An aromatic tyrosine, flanked by hydrophobic helical residues and a lysine-bearing loop, marked this site on ATP synthase subunit delta from a Marinimicrobia bacterium.

Target sequence: MENKQLIKKYALSIYSIGKKENVLEEIESGIRVVDFLYKQSSIFRYFLLTKKISEKNKKLILLDILKDRCSPYVLELIHIIIEKGDIKSLSAIINRFFVFVSNEADIIPVRIITPSELDNNTNKDLIGKIESKLNKKVNAKNEVDPKIIGGVKLMIGNKVIDGSVSHQLRKIKNALEQV

Starting minibinder, 77 residues: MADSEARLLRKWRRRAREWERGDHPPSSSEAMEFAASMIELIERLEADGRKEVAKVVLRLLARFLIKQARRERRRRR

Structure prediction before any mutation:
Amino acid sequence: MENKQLIKKYALSIYSIGKKENVLEEIESGIRVVDFLYKQSSIFRYFLLTKKISEKNKKLILLDILKDRCSPYVLELIHIIIEKGDIKSLSAIINRFFVFVSNEADIIPVRIITPSELDNNTNKDLIGKIESKLNKKVNAKNEVDPKIIGGVKLMIGNKVIDGSVSHQLRKIKNALEQV
Amino acid sequence: MADSEARLLRKWRRRAREWERGDHPPSSSEAMEFAASMIELIERLEADGRKEVAKVVLRLLARFLIKQARRERRRRR
Repeated sequence: MENKQLIKKYALSIYSIGKKENVLEEIESGIRVVDFLYKQSSIFRYFLLTKKISEKNKKLILLDILKDRCSPYVLELIHIIIEKGDIKSLSAIINRFFVFVSNEADIIPVRIITPSELDNNTNKDLIGKIESKLNKKVNAKNEVDPKIIGGVKLMIGNKVIDGSVSHQLRKIKNALEQV
Repeated sequence: MADSEARLLRKWRRRAREWERGDHPPSSSEAMEFAASMIELIERLEADGRKEVAKVVLRLLARFLIKQARRERRRRR
């Protein structure tokens, strides 16, 4: 609750290391393993939270559990959190890290499928509206499919949006805001 | 060393073997009870300076944690 600055500091530190050392994917993979264990295993949570096991023994057990599943950077992060007495914030730190990872993907791939080729002005206007509604830049690829009935088909990630442009952009905006 | 400690270790090892064979994985409350008992014994053993016996219990706890993690991953696929 009152530890938002602390949570951000931990999450930003491991994220920044991942970017700087070009190992963000490896770090993210390891953090997902820890997140899964923490959320799905009551024994793992109890083990991490208890004060009855020394920090040294916690580090030894964590090494045994995670050494083949996590980057050393992730293990070191968890060790520091334990040493500082901040382990209760682990879930919040992980969630904040995923927010930083999500924000790195600021360019969204979009396929724009139309029944006929768009002129340049119409294409620029459509892309601008998509970017405005998503509040993100897009990497758009235009495709022509004469079989499309009415309007425009948009593929954003693995979602297919079909129908009028204005209606579809409202649907996309609503879906993104619910995250 | 102490008879009660040896009896607990034999009980825990027996249950772990049953679990490894796939016989009735522990419920969440049973698994928590075993983990709590192992942790309390580790605490006492370290307080008594009996680090080598504590390492045996630590290894058993680690096996439980790894086993639960692997079973949970299979369920969530």

The binder met the site with its second and third helices. All structures and binding outcomes here were computed, not measured. Each step made one or two replacements in the current lead, the best binder up to that point.

## Step 1: A36→W + L65→E

Binder A36, in helix 2, rested on target Y46, while L65, in helix 3, lay against target I43, F47 and I65. Following these replacements, the binder was predicted to bind more weakly. No reliable pose emerged. A charge among hydrophobic residues was probably costly, though the bulky tryptophan may also have interfered.

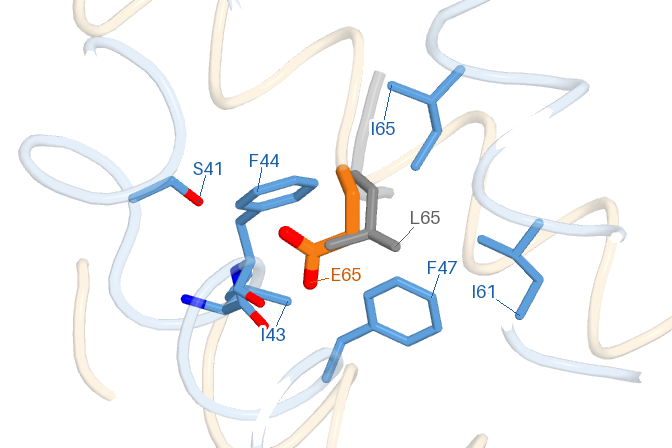
L65→E, overlaid on the earlier pose near target I43, F47 and I65, with the old side chain gray, the new one orange and target residues blue. Throughout, dashed lines are the polar contacts of just the one model drawn; only those that persist from model to model count as bonds in the text.

## Step 2: S28→M + E43→L

In binder helix 2, S28 had no steady partner and E43 leaned on target K52. The modeling suggested that the pair loosened binding. The variant's placement was uncertain, but losing an acid beside a lysine could have contributed.

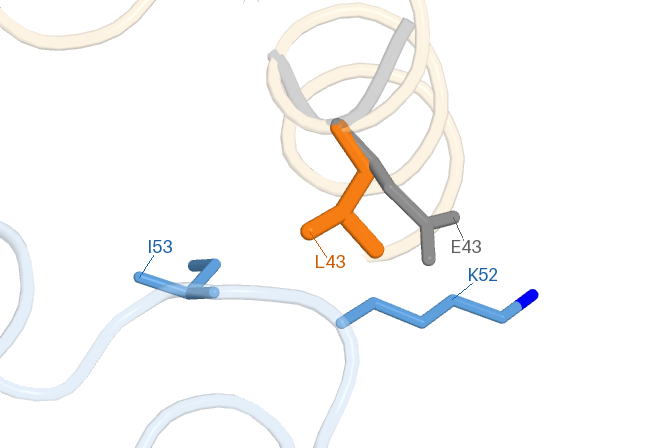
E43→L, overlaid on the earlier pose beside target K52 and I53.

## Step 3: L61→K

Binder L61, in helix 3, only grazed target I53 and I61. Lysine here was predicted to be detrimental, and its contacts could not be trusted. It may have brought charge too near these isoleucines or disturbed the binder's own packing.

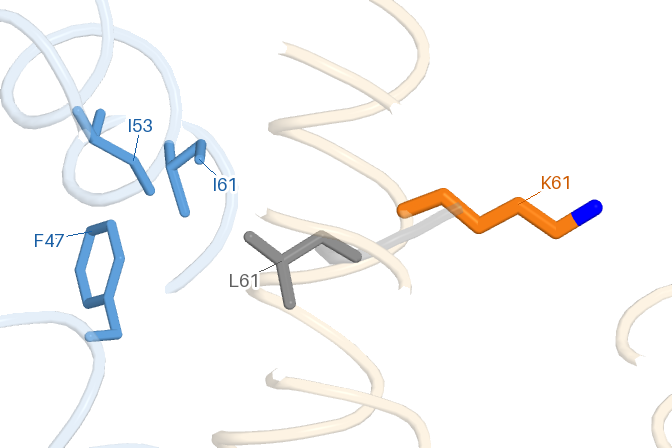
L61→K, overlaid on the earlier pose near target F47, I53 and I61.

## Step 4: E46→K

Binder E46, in helix 2, formed a hydrogen bond with target N57. Against this variant, the current lead was expected to remain the better binder. No dependable complex resulted. Lysine cannot accept a hydrogen bond as glutamate does, and it reverses the charge, so either change might have mattered.

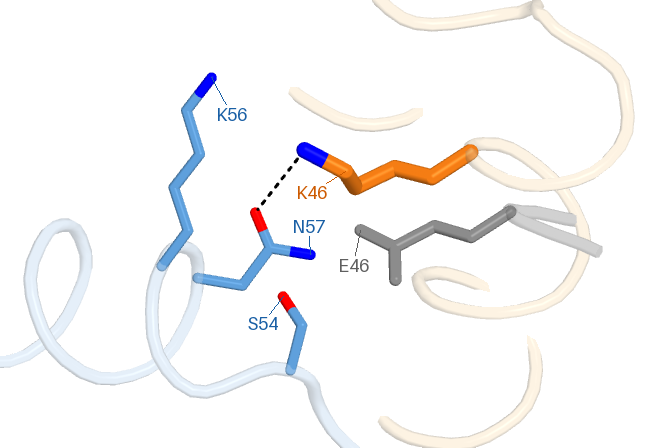
E46→K with target S54, K56 and N57.

## Step 5: A35→R + E43→W

On binder helix 2, A35 touched target I43 and E43 touched target K52. With both replaced, computed binding was weaker, and the pose was unresolved. Arginine may have suited the hydrophobic isoleucine poorly, while tryptophan removed a negative charge near the lysine.

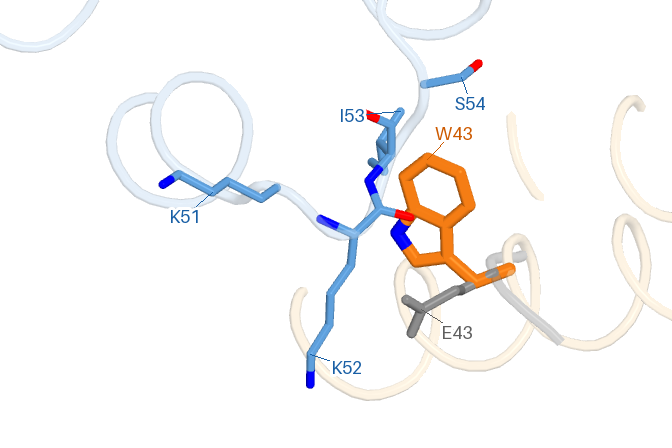
E43→W, overlaid on the earlier pose near target K51, K52 and I53.

## Step 6: A35→Q + Q68→R

Binder A35 and Q68 approached target I43 from helices 2 and 3, respectively. The prediction pointed to looser binding, without a clear arrangement of the chains. Two longer, polar side chains were perhaps hard to accommodate around one isoleucine.

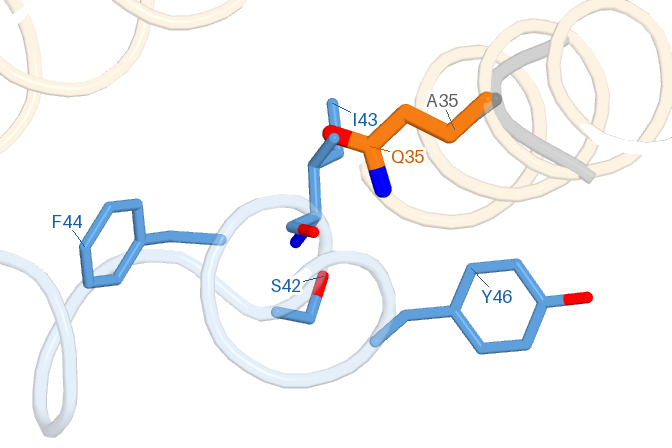
A35→Q, overlaid on the earlier pose near target S42, I43 and Y46.

## Step 7: L65→F + R70→Y

Binder L65 sat against target I43, F47 and I65, and R70, further along helix 3, lay near the like-charged target R69. Together, the replacements were predicted to harm binding. No trustworthy pose was found. Phenylalanine may have fitted badly enough to outweigh any relief of repulsion, but neither change was tried alone.

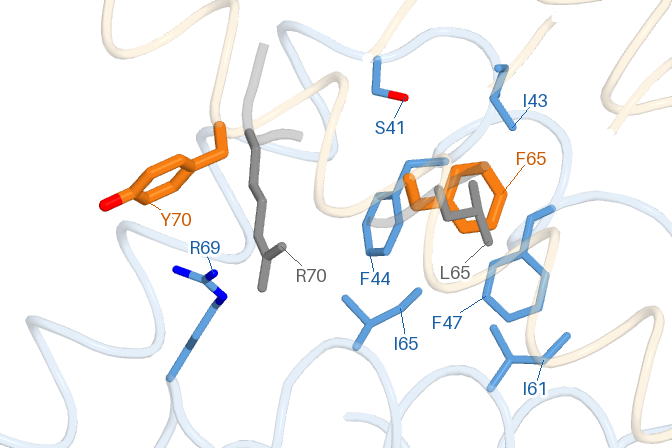
L65→F + R70→Y with target I43, F47, I65 and R69.

## Step 8: R59→K + F64→L

Neither R59 nor F64, both in binder helix 3, contacted the target consistently. The variant was expected to outperform the starting design, and it became the current lead. L64 now reached target I43, while K59 still had no steady partner. The added hydrophobic contact was a plausible cause, although a contribution from K59 could not be excluded.

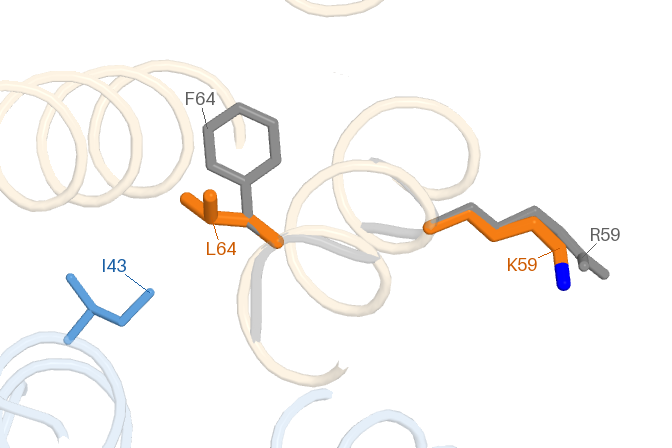
R59→K + F64→L with target I43.

## Step 9: E46→Q

This replacement turned binder E46, the hydrogen-bond partner of target N57, into a neutral amide. Afterward, the binder was predicted to bind more weakly than the current lead, and it could not be placed reliably. Since both lysine and the similarly sized glutamine fared worse, the carboxylate itself seemed to matter.

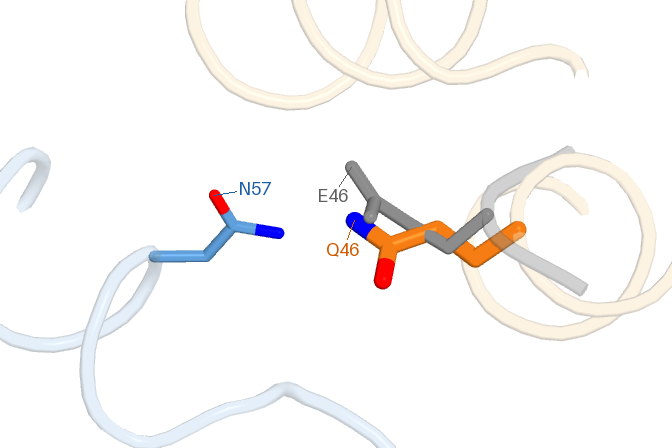
E46→Q, overlaid on the earlier pose beside target N57.

## Step 10: I39→V + E40→D

In binder helix 2, I39 nestled against target Y46, T50, K52 and I53, while E40 lay along target K52 and formed a salt bridge with it. The modeled complex suggested tighter binding, and both replacements were carried forward. V39 kept the same partners, and D40 kept the salt bridge without the packing. Shorter side chains may have seated the helix more comfortably, but the contacts did not explain the gain.

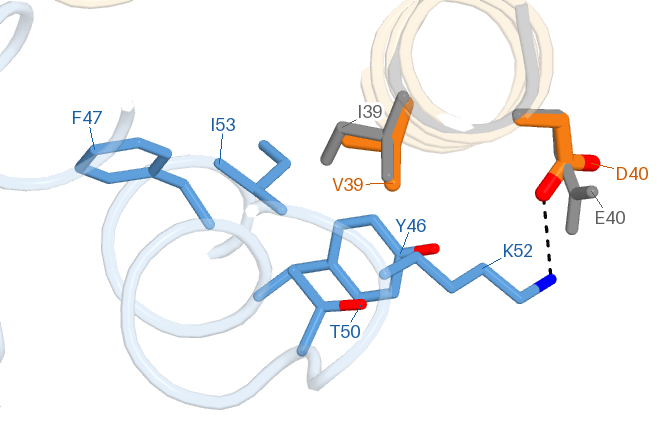
I39→V + E40→D with target Y46, T50, K52 and I53.

## Step 11: L58→F + E72→L

Along binder helix 3, L58 met target N57 and I61, and E72 met target F36. This pair was predicted to be severely detrimental, leaving no credible pose. A rigid ring at position 58 might have crowded the interface, whereas leucine would ordinarily suit an aromatic neighbor such as F36.

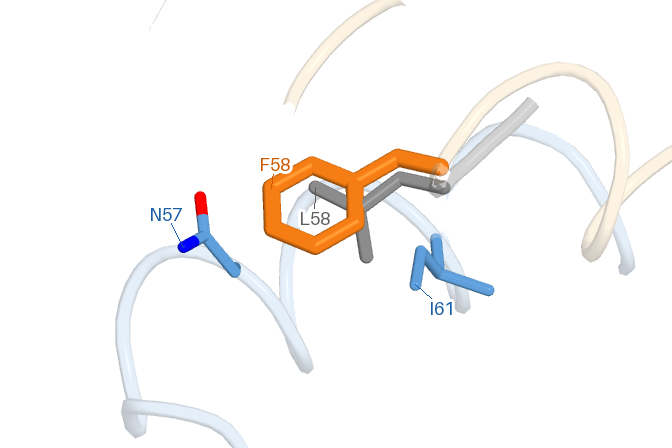
L58→F with target N57 and I61.

## Step 12: Q68→V + E72→L

Binder Q68 and E72 were polar residues lying on the hydrophobic target residues I43 and F36, respectively. With these replacements, the variant was expected to surpass the current lead, and it took over. L72 spread across target F36, Q40 and S41, V68 brushed target S41 and I43, and binder A62 regained contact with target I61.

Broader packing by L72 probably helped, though its share was not isolated. Its presence here also made L58→F the likelier source of the loss in step 11.

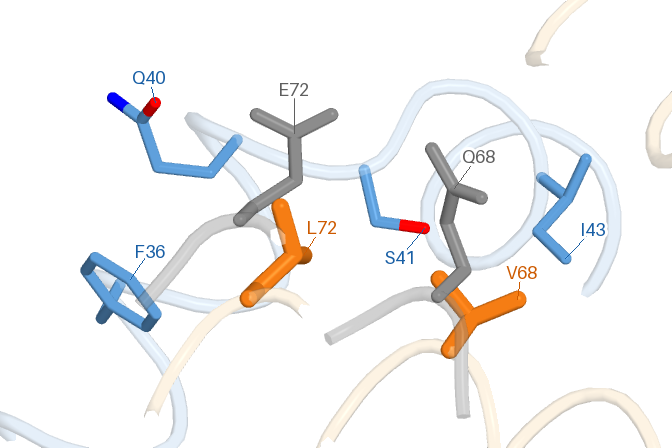
Q68→V + E72→L with target F36, Q40, S41 and I43.

## Step 13: V39→I + L64→R

In the current lead, binder V39 touched target Y46, K52 and I53, while L64 no longer held a steady contact. Following the two replacements, predicted binding was far weaker, with no settled pose. Earlier leads had tolerated isoleucine at position 39, so suspicion fell on the arginine, which may have brought charge near target I43.

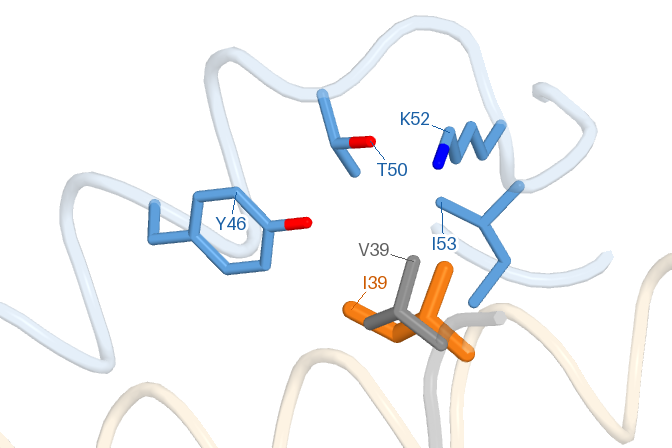
V39→I with target Y46, T50, K52 and I53.

## Step 14: V39→N + I66→V

Binder V39 lay against target Y46, K52 and I53, and I66, in helix 3, against target D64 and I65. The modeling indicated much looser binding and left the new contacts uncertain. Asparagine is polar and a poor helix former, and valine shortened the reach of position 66, so either could have weakened the packing.

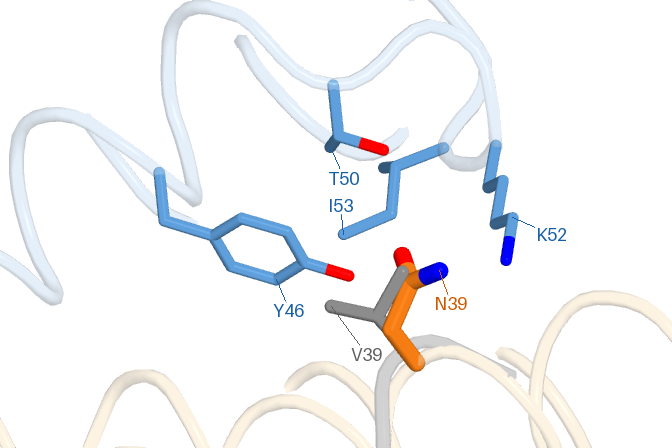
V39→N, overlaid on the earlier pose near target Y46, K52 and I53.

## Step 15: A35→M + R76→A

Binder A35 now only skimmed target I43 and Y46, and R76, near the end of helix 3, rested on target F36. The pair was predicted to be unfavorable for binding. Yet M35 pressed against both I43 and Y46, A76 still touched F36, and binder A69 gained contact with target L37. These contacts did not account for the loss, a reminder that touching more of a target need not improve a design.

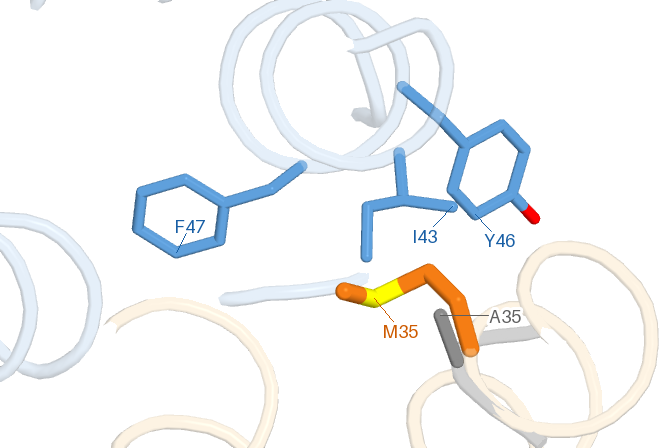
A35→M with target I43, Y46 and F47.

## Step 16: L65→I

Binder L65 still occupied the patch formed by target I43, F47 and I65. With its isomer in place, the variant was expected to outperform the current lead, and the replacement was kept. Binder I65 retained those partners and added target F44, while binder L61 and A62 lost contact with target I61. Isoleucine's branching apparently fitted this patch better, consistent with the poorer results of variants carrying a charge or a ring here.

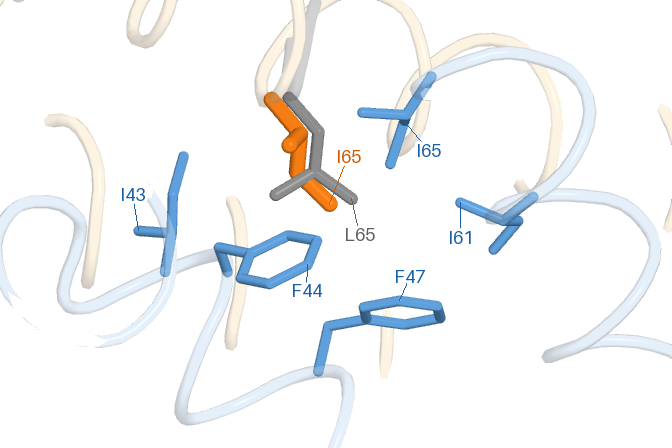
Binder L65→I with target I43, F44, F47, I61 and I65.

## The resulting design

The design from step 16 was the best overall, predicted to bind far better than the start and with a confidently modeled interface. It carried I39→V + E40→D + R59→K + F64→L + L65→I + Q68→V + E72→L.

Final sequence: MADSEARLLRKWRRRAREWERGDHPPSSSEAMEFAASMVDLIERLEADGRKEVAKVVLKLLARLIIKVARRLRRRRR

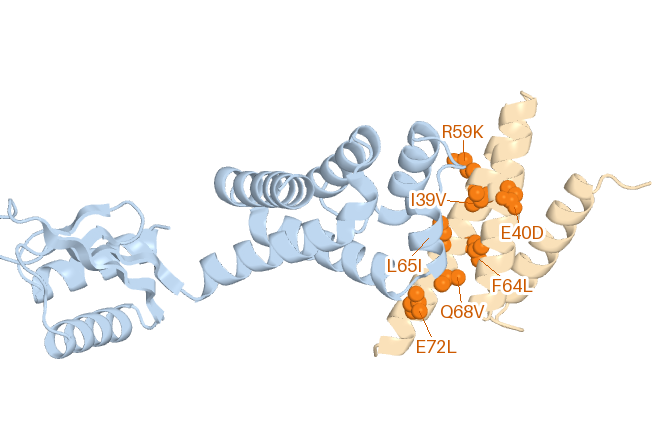
The final complex, with the target pale blue, the binder pale orange and side chains that differ from the start as orange spheres.

## What the target wanted from a binder

On binder helix 3, the predictions favored aliphatic side chains. The clearest case was isoleucine at 65, facing target I43, F44, F47 and I65. Around it, binder L58 met target N57 and I61, L64 and V68 met target I43, I66 met target I65, and L72 covered target F36.

On helix 2, they favored compact nonpolar residues followed by acids. Binder A35, A36 and V39, together with M32, lined the surface around target I43 and Y46. Binder D40 and E43 faced target K52, and E46 hydrogen-bonded to target N57.

Single replacements argued against lysine at binder position 61 and against giving up the acid at 46. With less certainty, because the changes came in pairs, the predictions disfavored larger residues at 35 and 36, a polar residue at 39, hydrophobic residues at 43, aromatic rings at 58 and 65, and charge at 64 and 65.